Designing a small binder for FlaF

One glutamate stands out on the target, the flagellar biosynthesis regulatory protein FlaF from Magnetospirillum. It lies among hydrophobic neighbours and pairs with both a lysine and an arginine of our starting 63-residue minibinder. The structures and outcomes here are all computed predictions, untested by experiment.

The target sequence is MTVNAYDQTQRDMSTGRAVEARALSRCAIALNDAMTSKEPEALYDAVSLNYRLWLLFYSEIEKNQVDLPPQIRNNVIALASYVVSSAPRAFSGETKVLETLININRNIAAGLMETPPGAAKAAPATQPGEQVPFQSTMA

The starting binder is QNPLLQNAELQKENARIFASHITPEAKRKRAKKIAKLFGEDDDDDDDDDDDEELVLEFLLRNA

Predicted starting complex, target first:
Amino acid sequence: MTVNAYDQTQRDMSTGRAVEARALSRCAIALNDAMTSKEPEALYDAVSLNYRLWLLFYSEIEKNQVDLPPQIRNNVIALASYVVSSAPRAFSGETKVLETLININRNIAAGLMETPPGAAKAAPATQPGEQVPFQSTMA
Amino acid sequence: QNPLLQNAELQKENARIFASHITPEAKRKRAKKIAKLFGEDDDDDDDDDDDEELVLEFLLRNA
Repeated sequence: MTVNAYDQTQRDMSTGRAVEARALSRCAIALNDAMTSKEPEALYDAVSLNYRLWLLFYSEIEKNQVDLPPQIRNNVIALASYVVSSAPRAFSGETKVLETLININRNIAAGLMETPPGAAKAAPATQPGEQVPFQSTMA
Repeated sequence: QNPLLQNAELQKENARIFASHITPEAKRKRAKKIAKLFGEDDDDDDDDDDDEELVLEFLLRNA
């Protein structure tokens, strides 16, 4: 019996953004706990977990498993690059780096949970979800 | 300094766009990989991810 609330949420919202947001938030909590304690084991575990999560995102982008606008692709890669390049300083407990990582994770998680209300306004489309007459919505 | 690192609103906007451009199938695959990372499915053989070469190139390209 391995079914849990996480699996239930996954089934009801199979494409939901909660999975990534929860993962990022869990990493932020672990980073914050490690930053406070400065224990080497806690820092290693939290920083390594966060690092592996961001490499997962990076590999998906590089394998073209997500179709991102070029600016967004570059920005997500830049965030992953920061996570990787700052890791030695994060492992040593540098507060500024750890705070930046925590903020990144929290802000990305928050954005993932928000409906993209600006997406309709950023395009000349008049409806949420890019429902222009000549798009595949007629199909 | 990269303004993306210091700008919460920009980070949130990028996240919203990132979330809206993924297919449901790709999102389910990502969710499974995340579950493995957090120990909910550790005995899965997919932990090698076949991404080690990509990660190595990433380190070399962005070093």

Each step edits the best design so far, and its edits carry forward only if they improve on it. Target residues are always identified as such, and all others belong to the binder.

The L4V/F38M/R61L variant is predicted to bind better than the start: agree or disagree? Disagree; it is about equal. V4, in the opening loop, keeps leucine's contacts with target N75 and L79, and M38, in helix 2, keeps phenylalanine's with target A23, R26 and L49. Both spots seem to accept another hydrophobic side chain. Position 61 makes no steady contact either way.

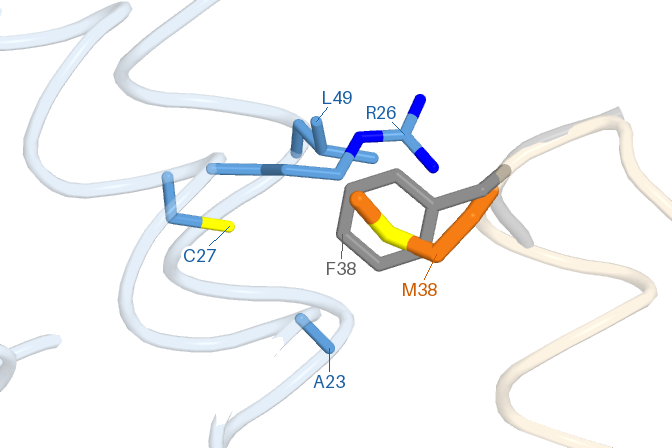
F38M beside target A23, R26, C27 and L49, with the old side chain gray, the new one orange and target residues blue. The close-ups each come from a single predicted structure, whose polar contacts are dashed; the text goes by what most predictions agree on, which may be fewer bonds.

In the model, does L5F/A31E/L59A tighten or loosen the complex? Neither; it is essentially unchanged. The larger F5 reaches target A78 and L79 as well as Y82, and E31 hydrogen-bonds to the backbone of target G16. However, A59 only grazes target V84, so gains and losses may cancel.

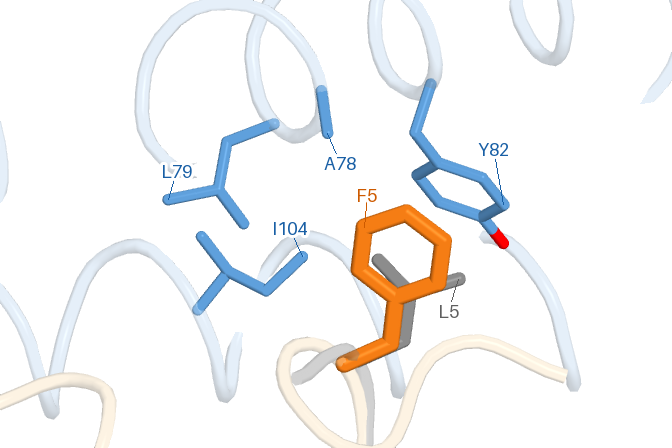
L5F beside target A78, L79, Y82 and I104.

Should we expect FlaF to be bound less tightly after Q11N/A15L/D51Q? No, about as tightly. In helix 1, the shorter N11 loses the hydrogen bond to target N107, while L15 reaches the aromatic target residues W54 and F57. Q51 gives up a salt bridge to target K63. The new hydrophobic packing may offset the lost polar contacts.

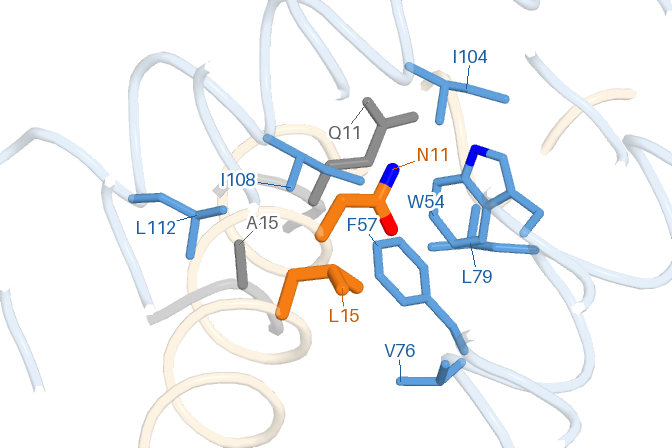
A15L and Q11N among target W54, F57, L79, I104 and I108.

Weaker or stronger in the model: the binder with H21S/E52D/R61L? Neither. H21 rests against the target's loop at D67, L68 and P69, whereas serine hydrogen-bonds to the backbone of target D67, apparently a fair exchange. Positions 52 and 61, in helix 3, stay off the interface.

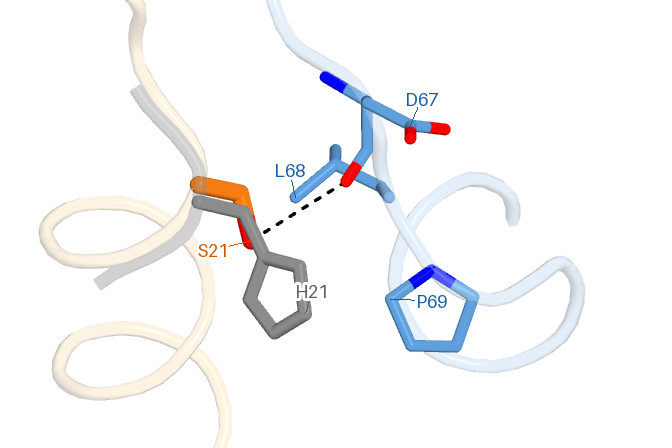
H21S beside target D67, L68 and P69.

Would you agree that R30K/A31L/E40P improves predicted binding? You should disagree; it is worse. Beforehand, R30 forms salt bridges with target E20 and E60, A31 touches target V19, and E40 pairs with target R26. The variant cannot be placed reliably, so disruption of those charge pairs is only a plausible cause.

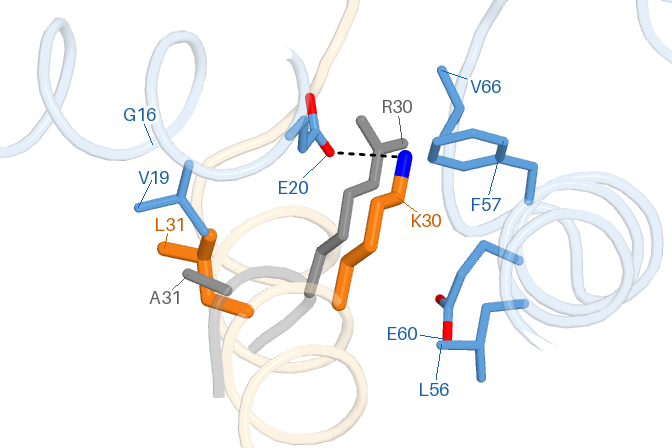
R30K and A31L near target V19, E20, F57 and E60.

Does L37A/D49V/F58I tighten or loosen the modelled complex? It loosens it. L37 originally lies against target L49, R52 and L53, and F58 against a patch including target L55, Y58 and V84, while D49 has no steady partner. Trimming two hydrophobic side chains may cost packing, but there is no dependable structure to check.

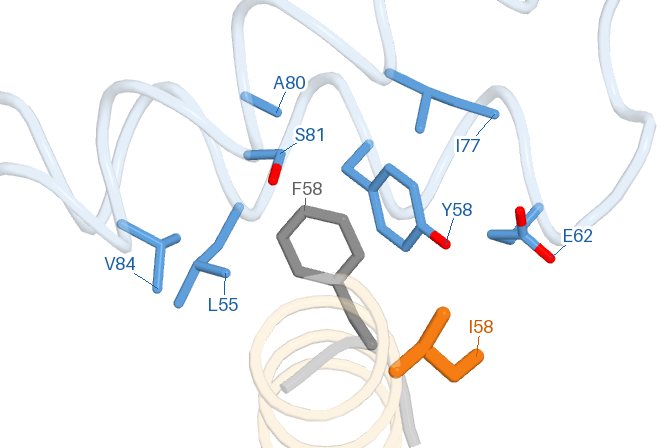
F58I near target L55, Y58, A80, S81 and V84.

Is FlaF predicted to be held less tightly after K12N/P24L/R30K? Yes, less tightly. The edits replace K12, which touches target N107 and G111, along with P24 and the salt-bridging R30, and the binder's placement becomes uncertain. R30K now features in two setbacks, hinting that lysine cannot replace arginine's broad charged group, though neither step isolates it.

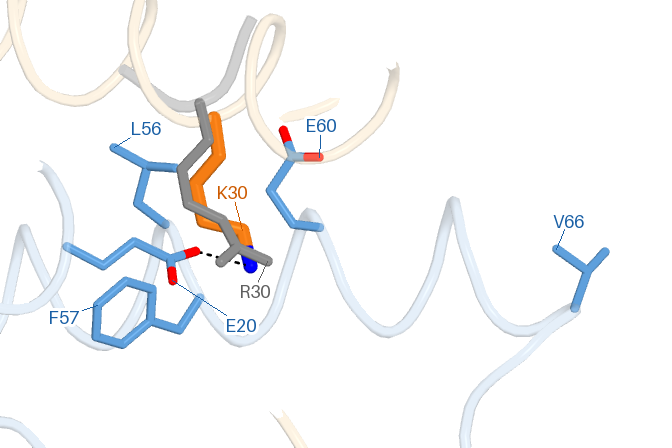
R30K near target E20, L56, F57, E60 and V66.

Is predicted binding weaker or stronger with L4V/S20A/K27W? Much stronger, and these edits carry forward. In helix 2, W27 trades lysine's salt bridge with target E20 for packing across target G16, R17 and E20. Glycine has no side chain, so it leaves room for a flat ring against the helix. A20 makes no steady contact, and V4 behaves as in the first step, with N2 again gaining a hydrogen bond to target N75. Tryptophan is thus the likeliest contributor, although it is not tested alone.

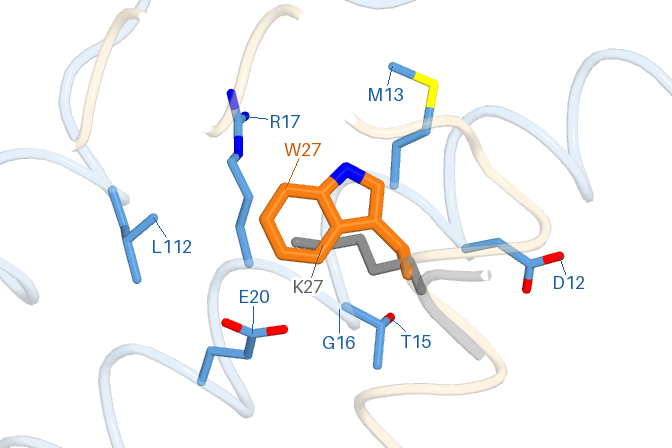
K27W beside target M13, G16, R17 and E20.

Suppose someone claims that A19Q/W27I/L37W beats the best design so far. Do you agree? Disagree; its predicted binding is far worse. I27 touches only target G16, losing the ring's wider coverage. W37 exchanges target L49 for L56, and Q19 settles against target R17 and L112. The missing ring at 27 may be responsible, but so may the added bulk at 37.

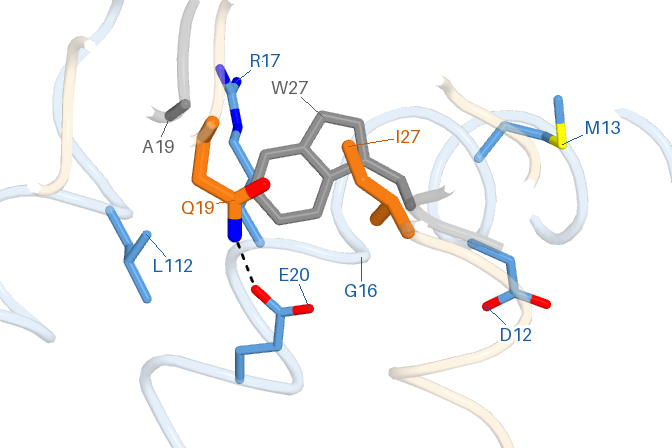
W27I and A19Q near target G16, R17, E20 and L112.

In the model, does V4E/F38N/L59P tighten or loosen the complex? It loosens it greatly. E4 barely reaches target N75 and L79, and N38 only brushes target A23, R26 and L49, suggesting that polar side chains suit these largely hydrophobic spots poorly. P59 loses leucine's packing on target Y51, L55 and V84, and may also distort helix 3.

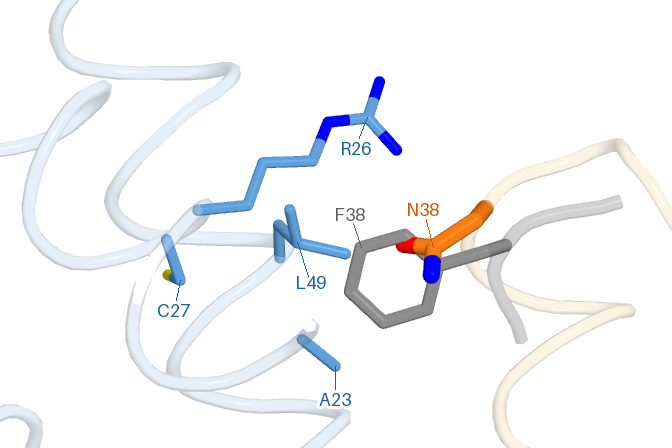
F38N beside target A23, R26, C27 and L49.

Will the model show FlaF bound less tightly after N14T/A35L/L37V? No, more tightly, so the edits are kept. T14 preserves the hydrogen bond to target N75. L35 reaches target V19, where alanine made no steady contact, and V37 packs less widely than leucine but gains a backbone hydrogen bond to target R52. Helix 2 may sit more snugly, since R30 also gains contact with target F57.

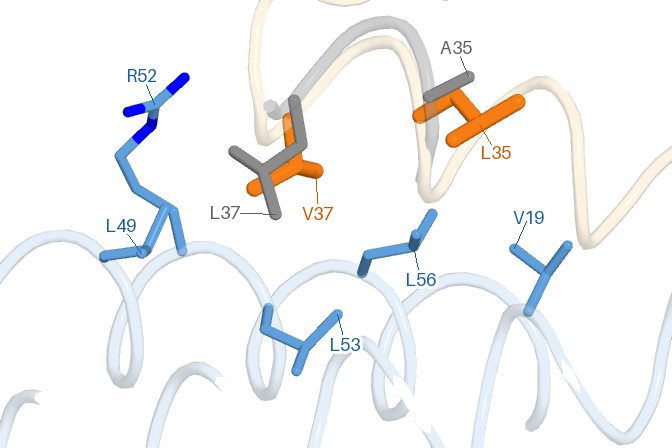
L37V and A35L near target V19, L49, R52, L53 and L56.

Weaker or stronger, by prediction: the binder with A26Q/F38M/R61L? Stronger, making this the best design so far. The flexible M38 touches target C27 in place of R26, and neighbouring V37 gains target L53 and L56. Q26 merely grazes target V66, and L61 drops a hydrogen bond to target Y58. F38M and R61L brought no gain in the first step, so the benefit may depend on Q26 or on the changed surroundings.

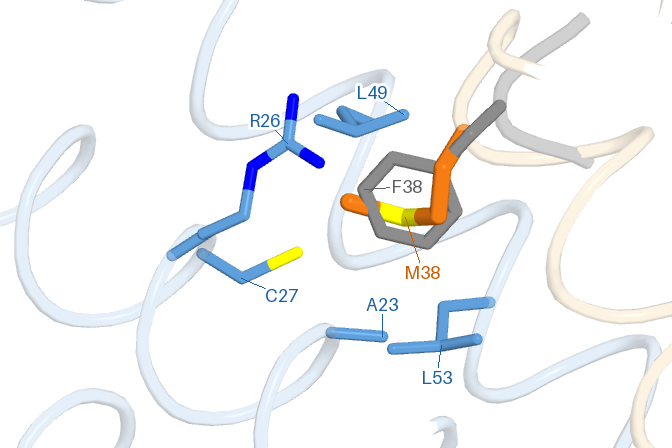
F38M among target A23, R26, C27, L49 and L53.

The W27S/V37I/E40V variant is a better binder in the model: agree or disagree? Disagree; it is far worse. Little S27 scarcely reaches the surface that tryptophan covers at target M13, G16 and R17. I37 loses target L53, and position 40 has no steady partner before or after. Losing the ring again looks like the main cost.

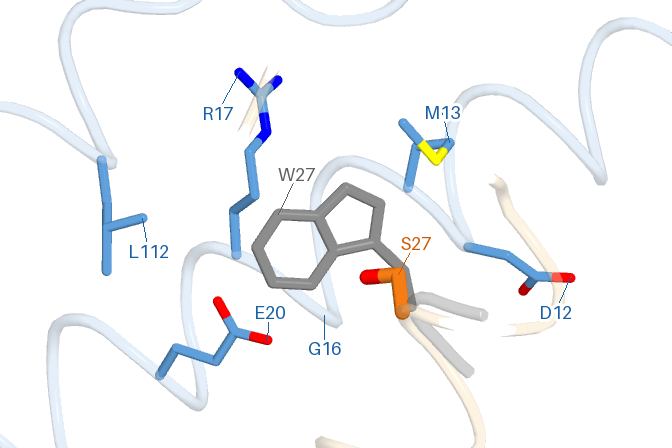
W27S beside target M13, G16, R17 and E20.

Does Q11E/I17T/I34V tighten or loosen the computed complex? It loosens it sharply. E11 and T17 keep their predecessors' partners, while the shorter V34 loses target F57, as does R30. These modest changes hardly explain so large a drop. A charge beside target L79 and I104, or a hydroxyl against target I72, may also be costly to shield from water.

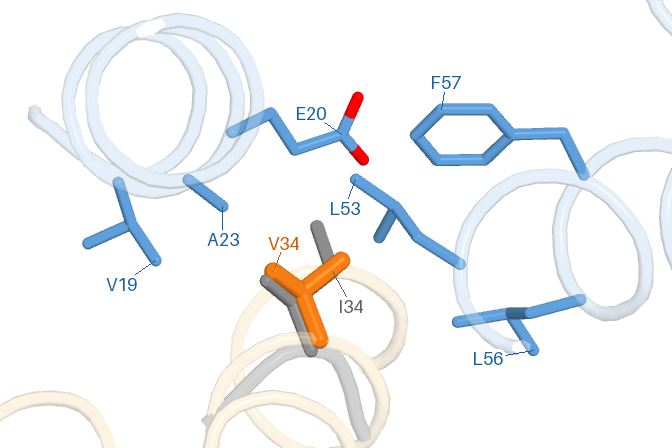
I34V among target V19, E20, L53 and F57.

Should we expect a looser hold on FlaF after N7L/Q11N/L59R? Yes, far looser. N11 keeps target L79 but loses target I104 and the hydrogen bond to target N107. The binder shifts, and N2 lets go of target N75 and A78. Positions 7 and 59 make no steady contact either way, which points toward asparagine's shorter reach.

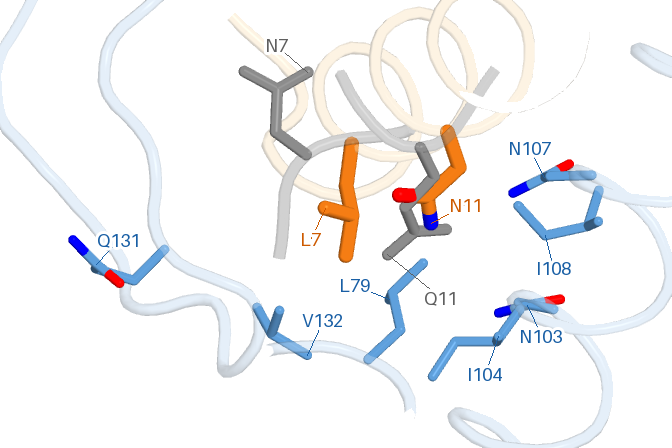
Q11N and N7L near target L79, I104, N107 and I108.

Is the binder with R28M/E40K/L54G predicted to be weaker or stronger? Neither. M28 rests on target D12, which arginine only brushed, and positions 40 and 54 remain without steady partners. The binder shifts on the target, but these peripheral positions appear tolerant.

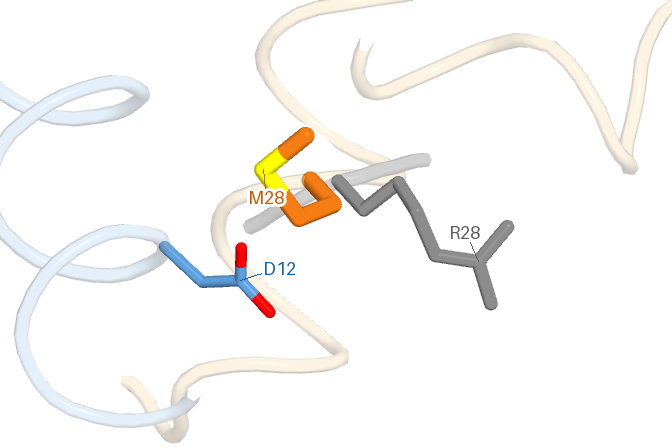
R28M beside target D12.

Would you accept the claim that E9L/Q11N/L54Y improves predicted binding? Reject it; the result is far worse. L9 loses a faint contact with target Q127 and P128, and Y54 gains target E62 and K63. N11 again forfeits the hydrogen bond to target N107, along with most of its packing. Q11N is tolerated only in the earlier step containing A15L, where the larger leucine may compensate.

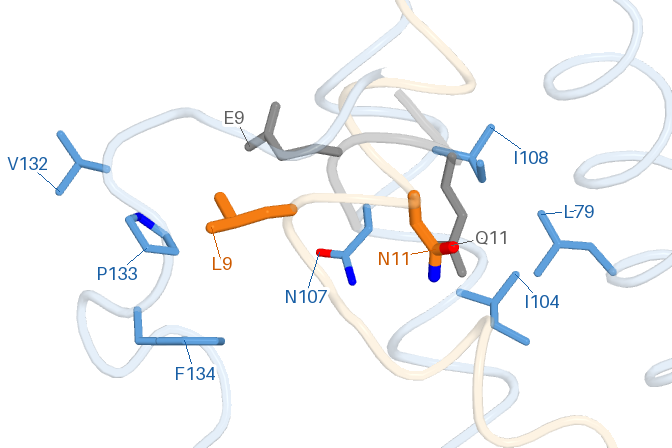
Q11N and E9L near target L79, I104, N107 and I108.

In the model, does P24D/R30E/A31F tighten or loosen the complex? It loosens it greatly. E30 loses arginine's salt bridge to target E20. D24 leaves target T9 and M13 and pairs with target K63, but sits near the like charge of target E60. The bulky F31 reaches target L53, L56 and F57 as the binder shifts, and W27 loses target M13 and G16. Both charge mismatch and crowding may contribute.

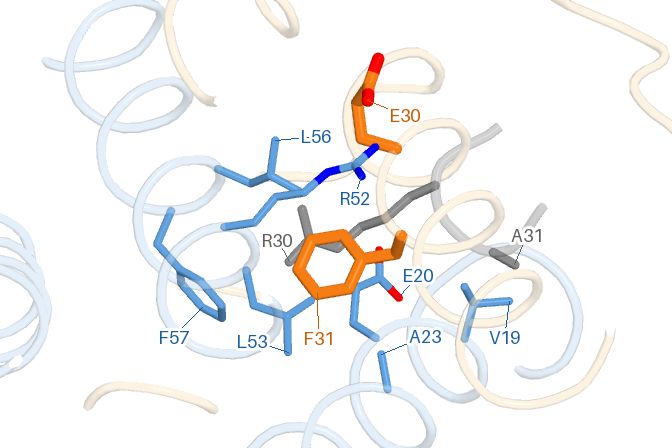
A31F and R30E near target V19, E20, L53, L56 and F57, with the old binder laid onto the new pose.

Is FlaF expected to be bound less tightly after A8N/F58I/L59F? No, about equally tightly. N8 adds hydrogen bonds to target N103 and N107, F59 meets target Y51, and I58 grazes target Y58, while R16 loses packing on target E114. The contacts do not explain why these additions bring no gain.

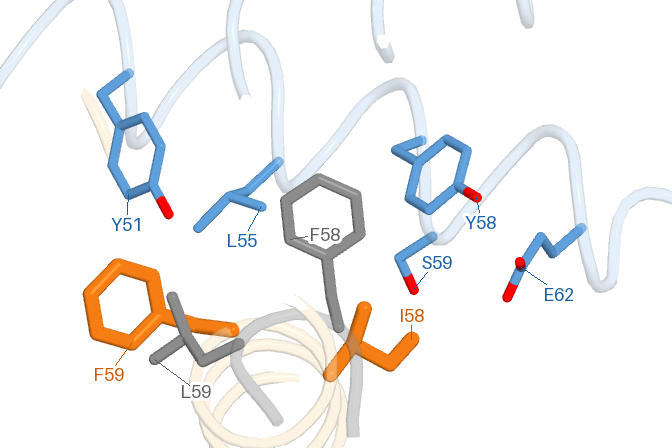
L59F and F58I near target Y51, L55 and Y58, with the old binder laid onto the new pose.

The best design overall combines L4V/S20A/K27W, N14T/A35L/L37V and A26Q/F38M/R61L. It is predicted to bind far better than the start, with a confidently modelled interface.

Its sequence is QNPVLQNAELQKETARIFAAHITPEQWRKRAKKILKVMGEDDDDDDDDDDDEELVLEFLLLNA

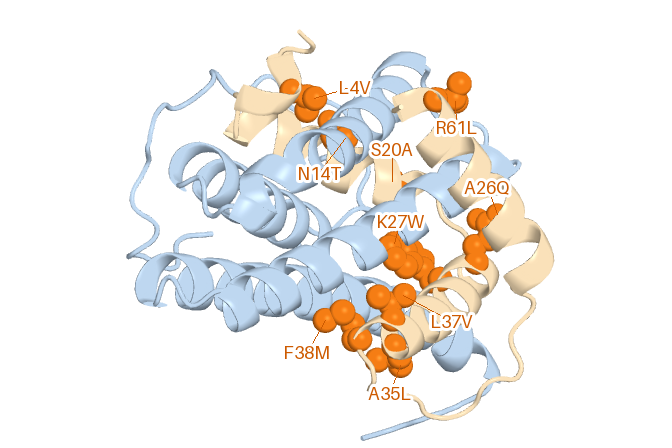
The whole final complex, with the target pale blue, the binder pale orange and side chains that differ from the start as orange spheres.

What, then, does FlaF want from a binder? Because the edits come in groups, single-position preferences are inferences. Along helix 2, the predictions favor a broad aromatic ring at 27 over target G16, arginine at 30 to pair with target E20, and isoleucine at 34 reaching target F57. A hydrophobic set of L35, V37 and M38 completes this face, covering target V19, A23, L49 and L53.

On the other side of the site, they favor glutamine at 11, neutral and long enough to hydrogen-bond to target N107. They also favor a hydrogen-bonding side chain at 14 for target N75, and hydrophobic residues at 4 and 5 around target L79. Helix 3 ends up without steady contacts, and adding some brings no predicted gain.

The predictions argue against smaller side chains at 27 or 34, lysine or glutamate at 30, shortening or charging Q11, and strongly polar residues at 4 or 38.